The target is a DinB family protein from Bacteroidota.

Target sequence: MIEQKTSVKAELLSSMFEFQGKIFDNAFENLTEELALKCPSEHSNHSNWLLGHILHSRYMLANMLGDGTINPFGEIYWKSIENGDYPTINEISKSFAKAGRELKEKLLGTSDAELEAKPAPDKPALIDIVSFFLYHEAYHLGQLGYARKIIGLEAMKSH

Starting minibinder sequence: MSEELREELELYGEYMEELIVDLGDHVYRILRKLGVSEEEAAEYAKNLKAWMRRLARMAIRMSEEGKKDF

Modelled complex:
Amino acid sequence: MIEQKTSVKAELLSSMFEFQGKIFDNAFENLTEELALKCPSEHSNHSNWLLGHILHSRYMLANMLGDGTINPFGEIYWKSIENGDYPTINEISKSFAKAGRELKEKLLGTSDAELEAKPAPDKPALIDIVSFFLYHEAYHLGQLGYARKIIGLEAMKSH
Amino acid sequence: MSEELREELELYGEYMEELIVDLGDHVYRILRKLGVSEEEAAEYAKNLKAWMRRLARMAIRMSEEGKKDF
Repeated sequence: MIEQKTSVKAELLSSMFEFQGKIFDNAFENLTEELALKCPSEHSNHSNWLLGHILHSRYMLANMLGDGTINPFGEIYWKSIENGDYPTINEISKSFAKAGRELKEKLLGTSDAELEAKPAPDKPALIDIVSFFLYHEAYHLGQLGYARKIIGLEAMKSH
Repeated sequence: MSEELREELELYGEYMEELIVDLGDHVYRILRKLGVSEEEAAEYAKNLKAWMRRLARMAIRMSEEGKKDF
């Protein structure tokens, strides 16, 4: 019998992020740099921003779990879109692969005690924060799915 | 609410349901591989799906009320 040091909770959470990461990677299918900058409607963010925002959130979570990881795009994808030069979706894809590996390593290195810890009695436990980031990513993957449909592509497949 | 927004929210809701089901099924499979009983794995996956559906409905309602990012 092999004794496991990794938290089952951490393994589950990491697996959920990996599952969503595959969906994220499928968002690039048939997506050109030009299409990525087309807003689906006047009130919707374009695919480039959605991809970048998901990436930004992964860096944020990774930094909360351990060593500082430098987001190469700074704060570009934190706030609503304004006029400006956006990184390419190819750059986003490459950075996402790196961010995904770092998040996985940090999450699998997080103990049950750390996941259950609260910084104060009225603050969320770390596991609740990680779960919020997971939902936040799924929320924006949902936006990517419909955004792709509006611009003439298929929504991402999970399999 | 405009017709365009209504259509966007419907597409979002449809796709999110697909994602929620797929994620819940994935979680069930992982828990089973980690040795969790069928009953416990199914219950956890069911509760996770219910929680995510509740959050997706909340996000749709916030968008209908003019909140940002939809």

The structures and binding effects described here, however plausible, are computed predictions rather than measurements.

## Variant 1: L34N

Binder L34, in the first helix, only grazes target V8 and E11. With L34N, is the binder predicted to become less sticky?

Result: Yes, less sticky. The complex cannot be modelled reliably, and such light contact hardly explains the loss; asparagine may simply suit the helix less well. The starting design remains the template, the best design so far and the base for the next variant.

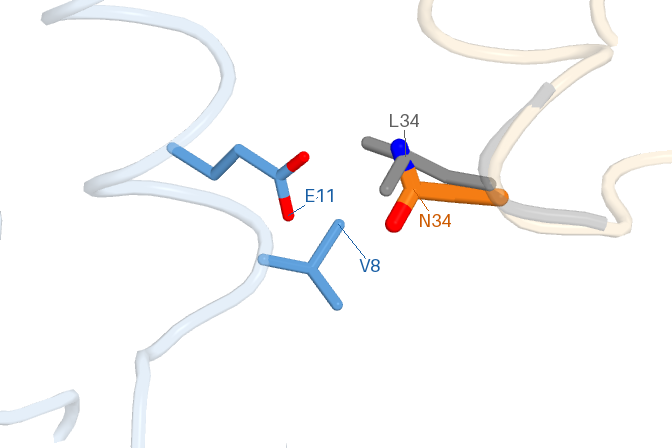
L34N beside target V8 and E11, with the old side chain gray, the new one orange and target residues blue. Here and below, any dashes link polar atoms that lie close in one sampled model; only those that persist from model to model count as bonds in the text.

## Variant 2: Y15D

Binder Y15 lies against target G142, G145, A155 and M156, and hydrogen-bonds to the M156 backbone. Which way does predicted binding move with Y15D?

Result: Sharply downward, with no dependable pose. Glycines leave room on a helix surface for a broad ring, and a short, charged aspartate probably cannot cover that patch.

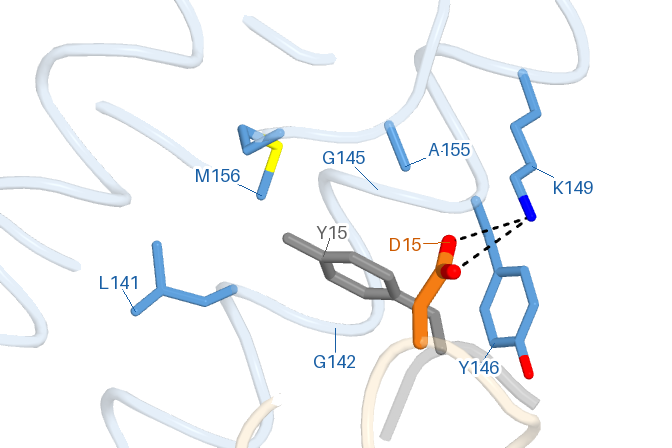
Y15D near target G142, G145, A155 and M156.

## Variant 3: Y12L/K68I/D69P

Binder Y12 rests on target Y139, G142, Q143 and Y146. In the binder's tail, K68 has no lasting contact, while the D69 backbone hydrogen-bonds to target Y139. How would you rate Y12L/K68I/D69P for predicted binding?

Result: Very harmful, most likely. The binder's placement becomes uncertain, and the loss cannot be assigned to any one change.

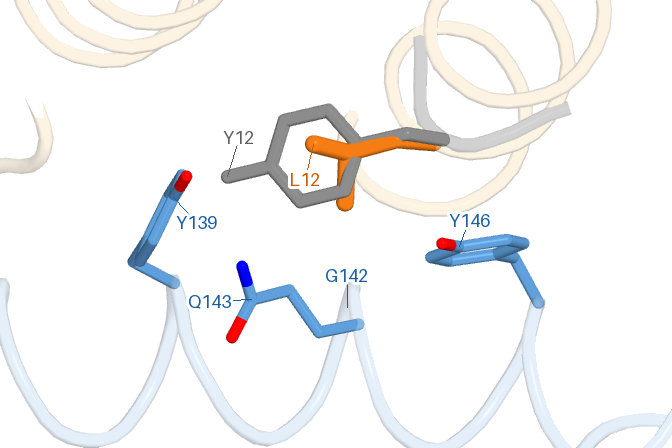
Y12L among target Y139, G142, Q143 and Y146.

## Variant 4: Y12Q

Y12Q alone replaces the binder ring that covers target Y139, G142, Q143 and Y146. Is it expected to harm binding?

Result: Yes, likely harmful. No trustworthy pose emerges, but flexible, polar glutamine plausibly covers this surface less well than a ring.

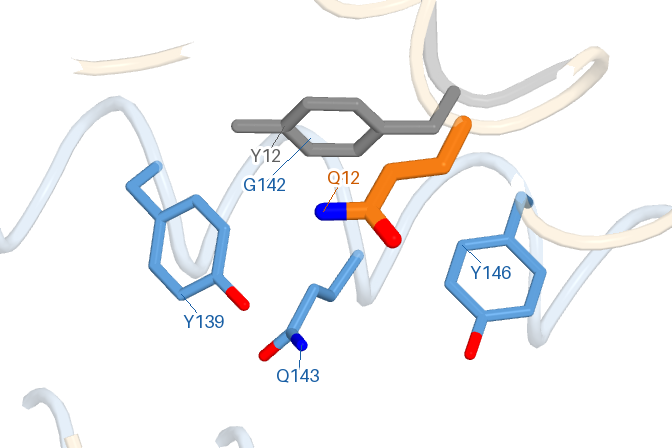
Y12Q facing target Y139, G142, Q143 and Y146.

## Variant 5: D69Y

Binder D69 hydrogen-bonds to target Y139 through its backbone. Does D69Y make the modelled binder less sticky?

Result: No, about equally sticky. The new tyrosine leans on target Y139 in place of the hydrogen bond, apparently an even trade. The change is not kept.

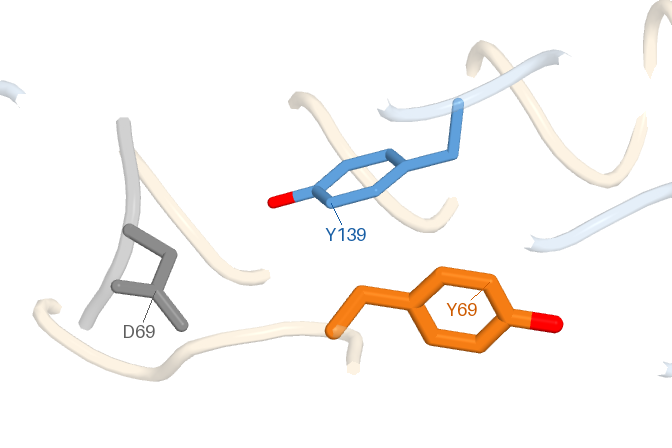
D69Y beside target Y139, with the old binder laid onto the new pose.

## Variant 6: I30K

Binder I30, in the first helix, touches target S15. In which direction does I30K move predicted binding?

Result: Strongly upward. K30 forms a salt bridge with target E11 and lies along target L12 and S15. Lysine seems to suit this spot because its carbon chain supplies packing while its positive tip meets the acid. Binder H26 also gains packing against target S15, and binder F70 against target Y139. This variant becomes the template.

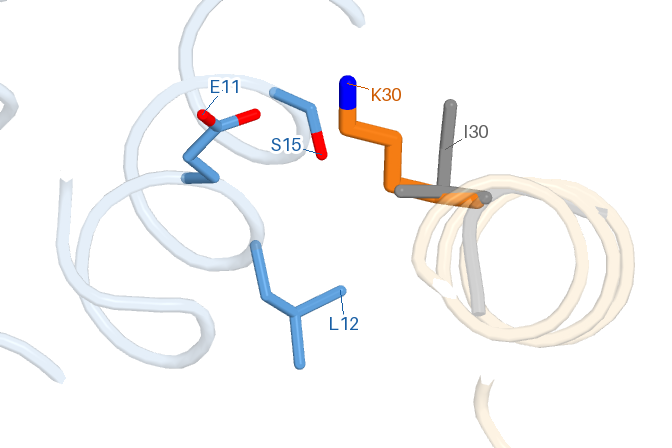
I30K alongside target E11, L12 and S15.

## Variant 7: Y12T

In the new template, binder Y12 contacts target Y139, G142 and Q143. How does Y12T rate for predicted binding?

Result: Very harmful, most likely. Threonine keeps G142 and Q143 but misses Y139. Despite some new contacts elsewhere, binder M16 leaves target A138 and G142, and binder E8 loses a hydrogen bond to target Y146. A short side chain that branches next to the backbone may both fit poorly and weaken the helix.

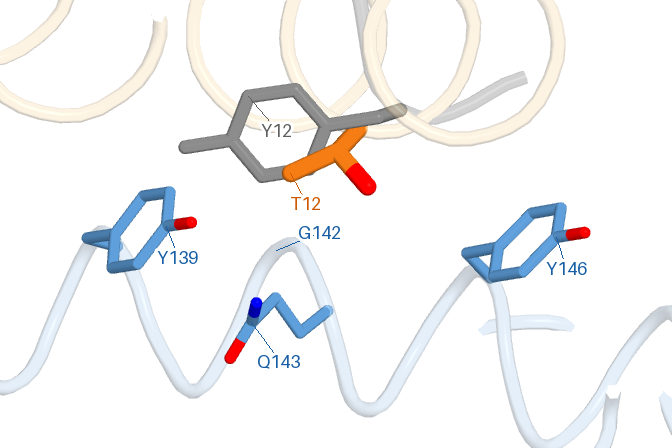
Y12T near target Y139, G142, Q143 and Y146.

## Variant 8: L23R

Binder L23, midway along the first helix, nestles against target M16 and F19. Is L23R predicted to harm binding?

Result: Yes, likely very harmful. The binder finds no convincing placement, probably because burying arginine's charge in this oily patch is costly.

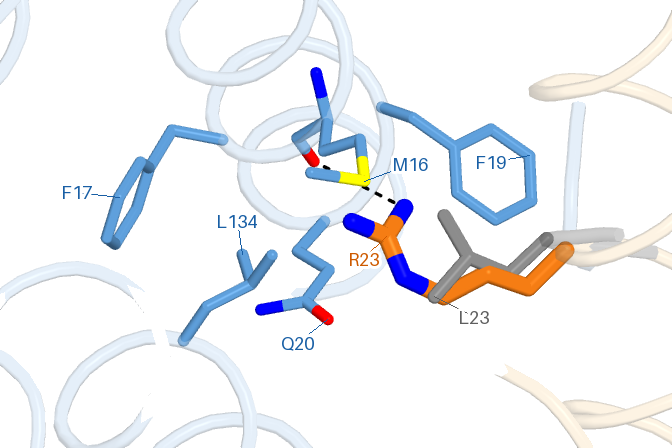
L23R near target M16, F19 and Q20.

## Variant 9: E8F

Binder E8, early in the first helix, hydrogen-bonds to target S41 and Y146 and rests against the latter. With E8F, is the binder expected to be less sticky?

Result: Yes, much less sticky. Phenylalanine still touches Y146 but makes no hydrogen bonds, and binder F70 slips off target Y139. The lost bonds could matter, or the ring could be too bulky for the site.

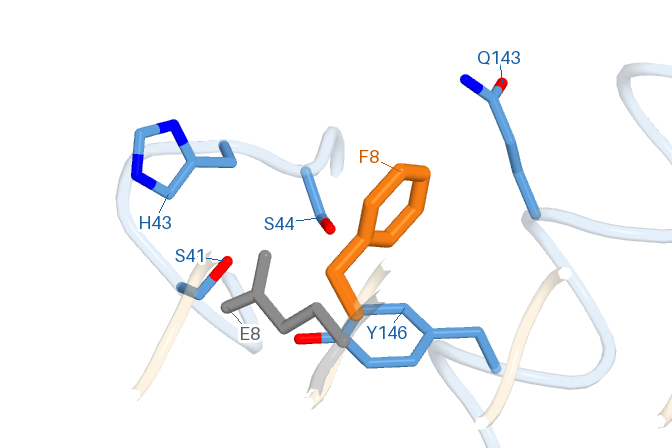
E8F near target S41, S44 and Y146.

## Variant 10: Y15M/D22P/A59L

Binder Y15 covers the target patch around G142 and G145. Binder D22 touches target F19 and hydrogen-bonds to S158, while binder A59 meets target Y139. Where does predicted binding go with Y15M/D22P/A59L?

Result: Steeply downward, leaving no reliable structure to inspect. A mid-helix proline is a natural suspect because it interrupts backbone hydrogen bonding, but the lost ring or the added bulk at position 59 could also be responsible.

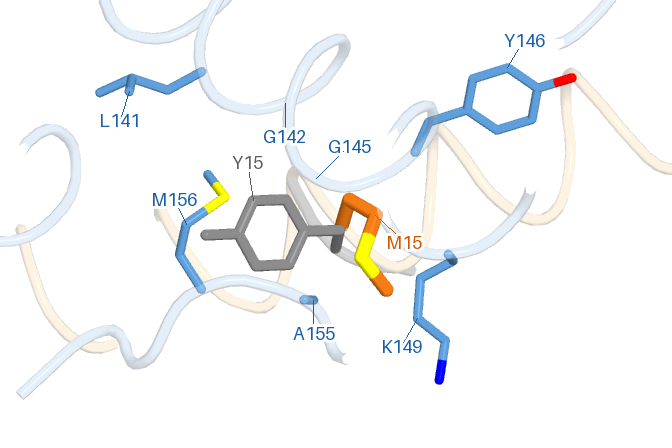
Y15M near target G142, G145, A155 and M156.

## Variant 11: F70Y

F70, the binder's last residue, leans on target Y139. How would you rate the predicted effect of F70Y on binding?

Result: Neutral, most likely. The ring now meets target S80, while binder M16 picks up target Y139. The tail may be flexible enough to accommodate the hydroxyl without benefiting from it. The template keeps F70.

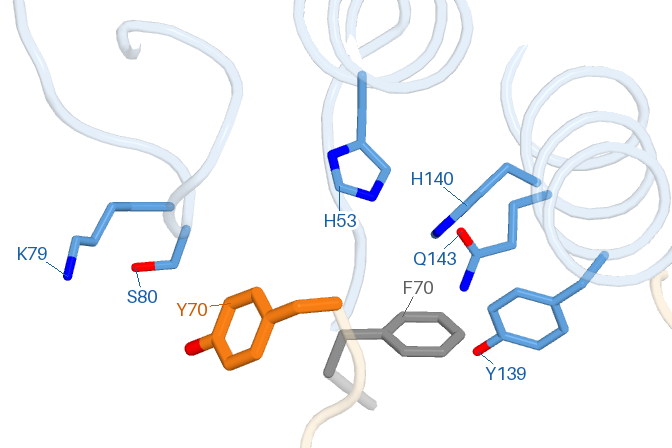
F70Y among target K79, S80 and Y139.

## Variant 12: E8D/Y15W/K30A

Binder E8 hydrogen-bonds to target S41 and Y146, binder Y15 covers target G142 and G145, and binder K30 pairs with target E11. Is E8D/Y15W/K30A likely to harm modelled binding?

Result: Yes, likely very harmful, and the pose is unresolved. Alanine cannot form the salt bridge, aspartate has less reach and tryptophan needs more room, but their effects cannot be separated.

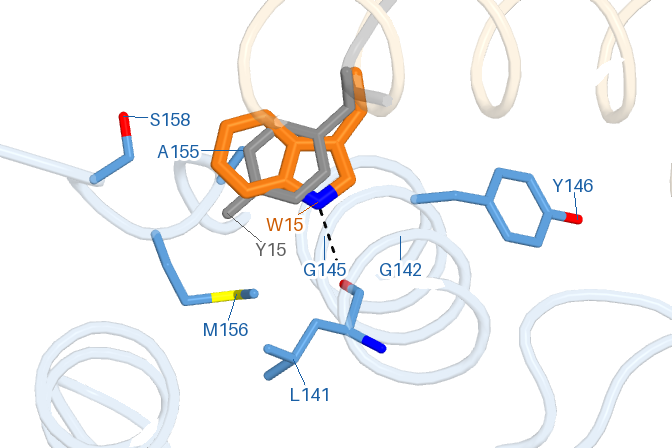
Y15W near target G142, G145, A155 and M156.

## Variant 13: Y12I

Binder Y12 still sits on target Y139, G142 and Q143. Is Y12I predicted to make the binder less sticky?

Result: Yes, far less sticky. Isoleucine reaches target G142, Q143 and Y146 but, like threonine, misses Y139. Binder M16 again shifts off target A138 and G142, and binder E8 loses its bond to target Y146. The resemblance suggests that branching next to the backbone fits badly here, even in a wholly nonpolar residue.

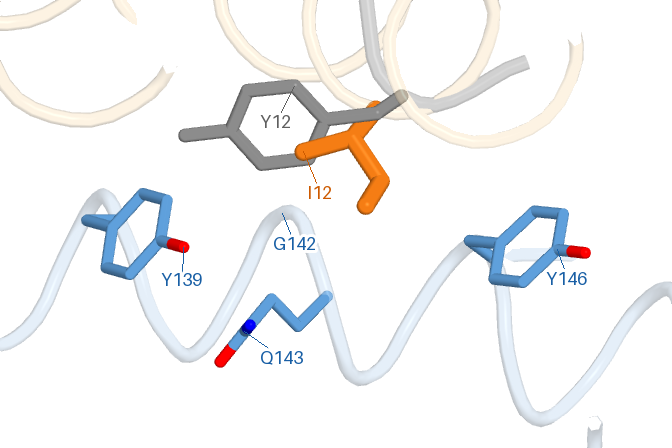
Y12I facing target Y139, G142, Q143 and Y146.

## Variant 14: E8V

E8V removes the binder glutamate that hydrogen-bonds to target S41 and Y146. Which way does computed binding move?

Result: Upward. Valine keeps the packing against Y146, binder E4 gains a hydrogen bond to the backbone of target E42, and binder L11 reaches target K149. The glutamate's bonds thus appear dispensable, which points to bulk as the trouble with phenylalanine. E8V joins I30K in the template.

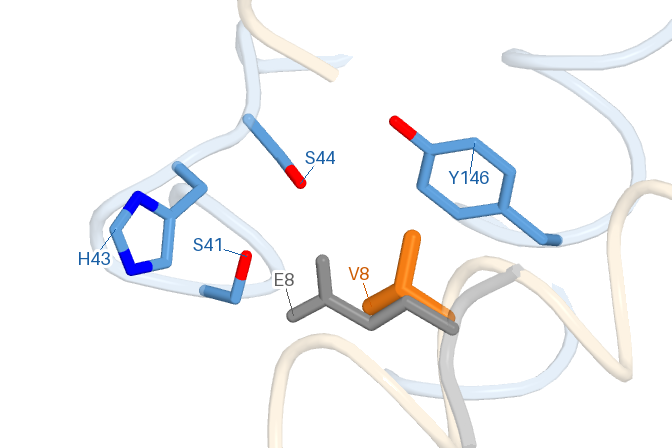
E8V near target S41, S44 and Y146.

## Variant 15: Y12L/A56T/D69P

Binder Y12 now contacts target Y139, G142, Q143 and Y146. Binder A56, in the second helix, has no consistent partner, and binder D69 just brushes target Y139 and Q143. How does Y12L/A56T/D69P rate for predicted binding?

Result: Beneficial, most likely. Leucine keeps the tyrosine's partners, T56 hydrogen-bonds to target Y135 through side chain and backbone, and P69 rests on target Y139. Binder M16 gains target Y135 and Y139, while binder Y15 gains target Y146 but gives up G142 and its bond to M156.

Y12L and D69P also appear in variant 3, so the opposite outcome could reflect A56T, the absence of K68I or the different template. All three changes are carried forward.

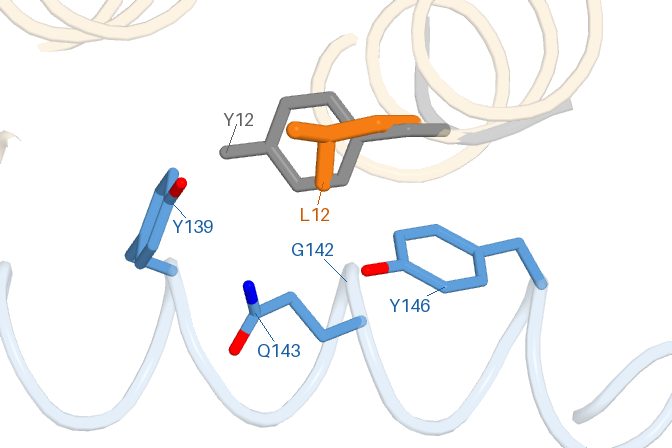
Y12L against target Y139, G142, Q143 and Y146.

## Variant 16: H26L/V27W/F70L

Binder H26 hydrogen-bonds to target S15 and touches F19, and binder V27 meets target L12 and M16. Binder F70 now lies among target F132, Y135, H136 and Y139. Is H26L/V27W/F70L expected to harm binding?

Result: Yes, likely very harmful, with no credible pose. Lost hydrogen bonds at position 26, crowding at 27 and the missing ring at 70 are all possible causes.

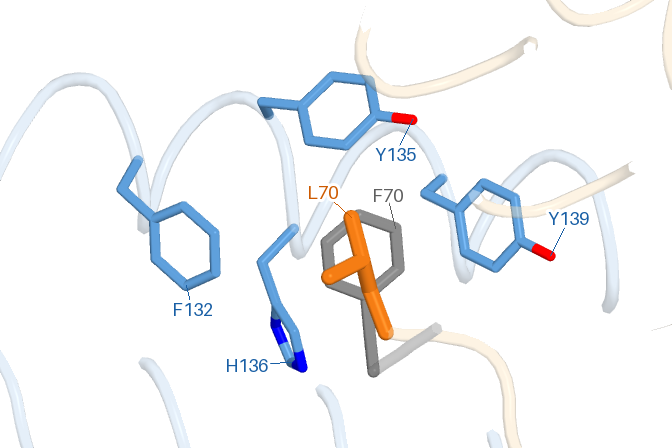
F70L among target F132, Y135, H136 and Y139.

## Variant 17: L23Y/Y44M/L55W

Binder L23 contacts target M16 and F19. In the binder's second helix, Y44 touches target L12 and L55 touches target Y135. Does L23Y/Y44M/L55W leave the modelled binder less sticky?

Result: Yes, less sticky. Y23 trades target M16 for A138 and a hydrogen bond to Q20, W55 adds target F132, and M44 makes no lasting contact. Binder L19 and L34 lose target I23 and V8, respectively. Larger rings may unsettle neighbouring packing, but the mixed gains and losses give no clear explanation.

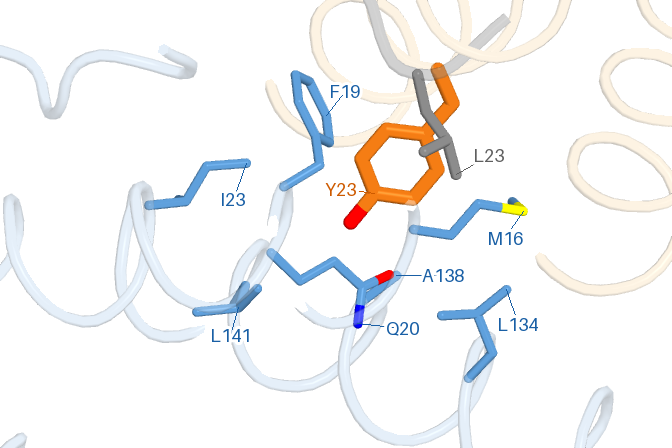
L23Y near target M16, F19, Q20 and A138.

## Variant 18: Y44V

Y44V removes the binder ring that touches target L12. In which direction does predicted binding move?

Result: Nowhere; it stays roughly flat. Valine has no stable target contact, so the ring's packing seems to contribute little. This hints that the loss in variant 17 arises at another position. The template keeps Y44.

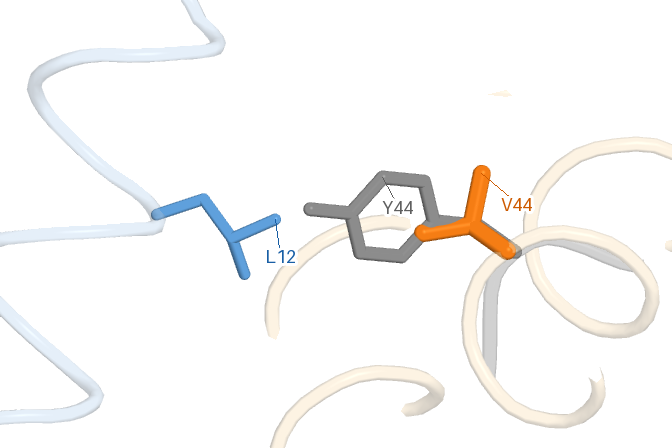
Y44V beside target L12.

## Variant 19: T56Y

Binder T56 hydrogen-bonds to target Y135 through side chain and backbone. How would you rate T56Y for predicted binding?

Result: Very harmful, most likely. Only the backbone bond survives. Binder M16 loses target Y135, and binder L12 and Y15 lose target Y146, although Y15 recovers some earlier contacts. Tyrosine probably holds its hydroxyl too far out to replace threonine's, and its bulk may shift the interface.

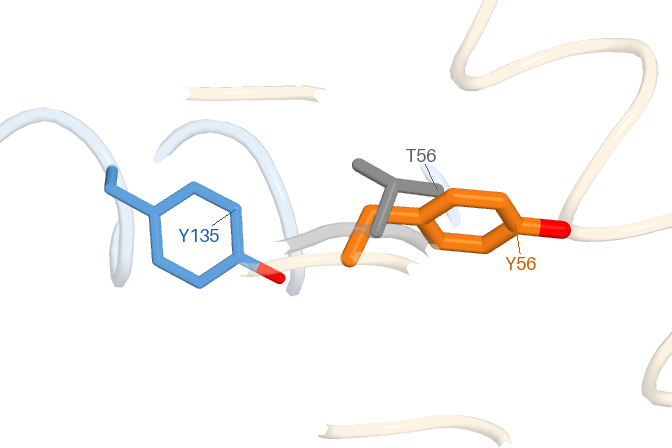
T56Y beside target Y135.

## What the predictions favor

The best design overall is variant 15, which carries E8V/Y12L/I30K/A56T/D69P. It is predicted to bind far better than the start, and its interface is modelled with confidence.

Final sequence: MSEELREVLELLGEYMEELIVDLGDHVYRKLRKLGVSEEEAAEYAKNLKAWMRRLTRMAIRMSEEGKKPF

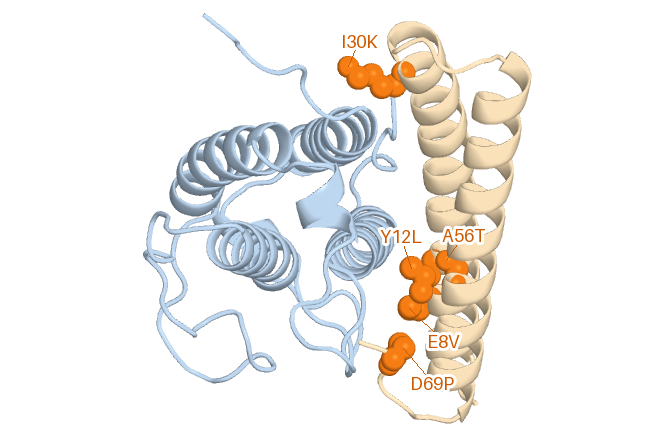
The final complex, with the target pale blue, the binder pale orange and side chains that differ from the start as orange spheres.

Along the binder's first helix, the predictions favor nonpolar packing with well-placed polar partners. The clearest gains come from lysine at position 30, paired with target E11, and compact valine at 8, against target Y146. They also favor keeping tyrosine at 15, over the surface around target G145, and leucine at 23, against target M16 and F19. Position 12 seems to need a side chain that reaches target Y139: tyrosine or, in suitable company, leucine.

In the second helix and tail, the favored design surrounds target Y135 and Y139, with a small hydrogen-bonding threonine at 56, proline at 69 and an aromatic ring at 70. Binder D22 and H26 add hydrogen bonds to target S158 and S15, though their individual worth, like the proline's, is untested. Position 44 appears tolerant.

The predictions argue against aspartate at 15, arginine at 23, asparagine at 34, large rings at 8 or 56, and glutamine, threonine or isoleucine at 12.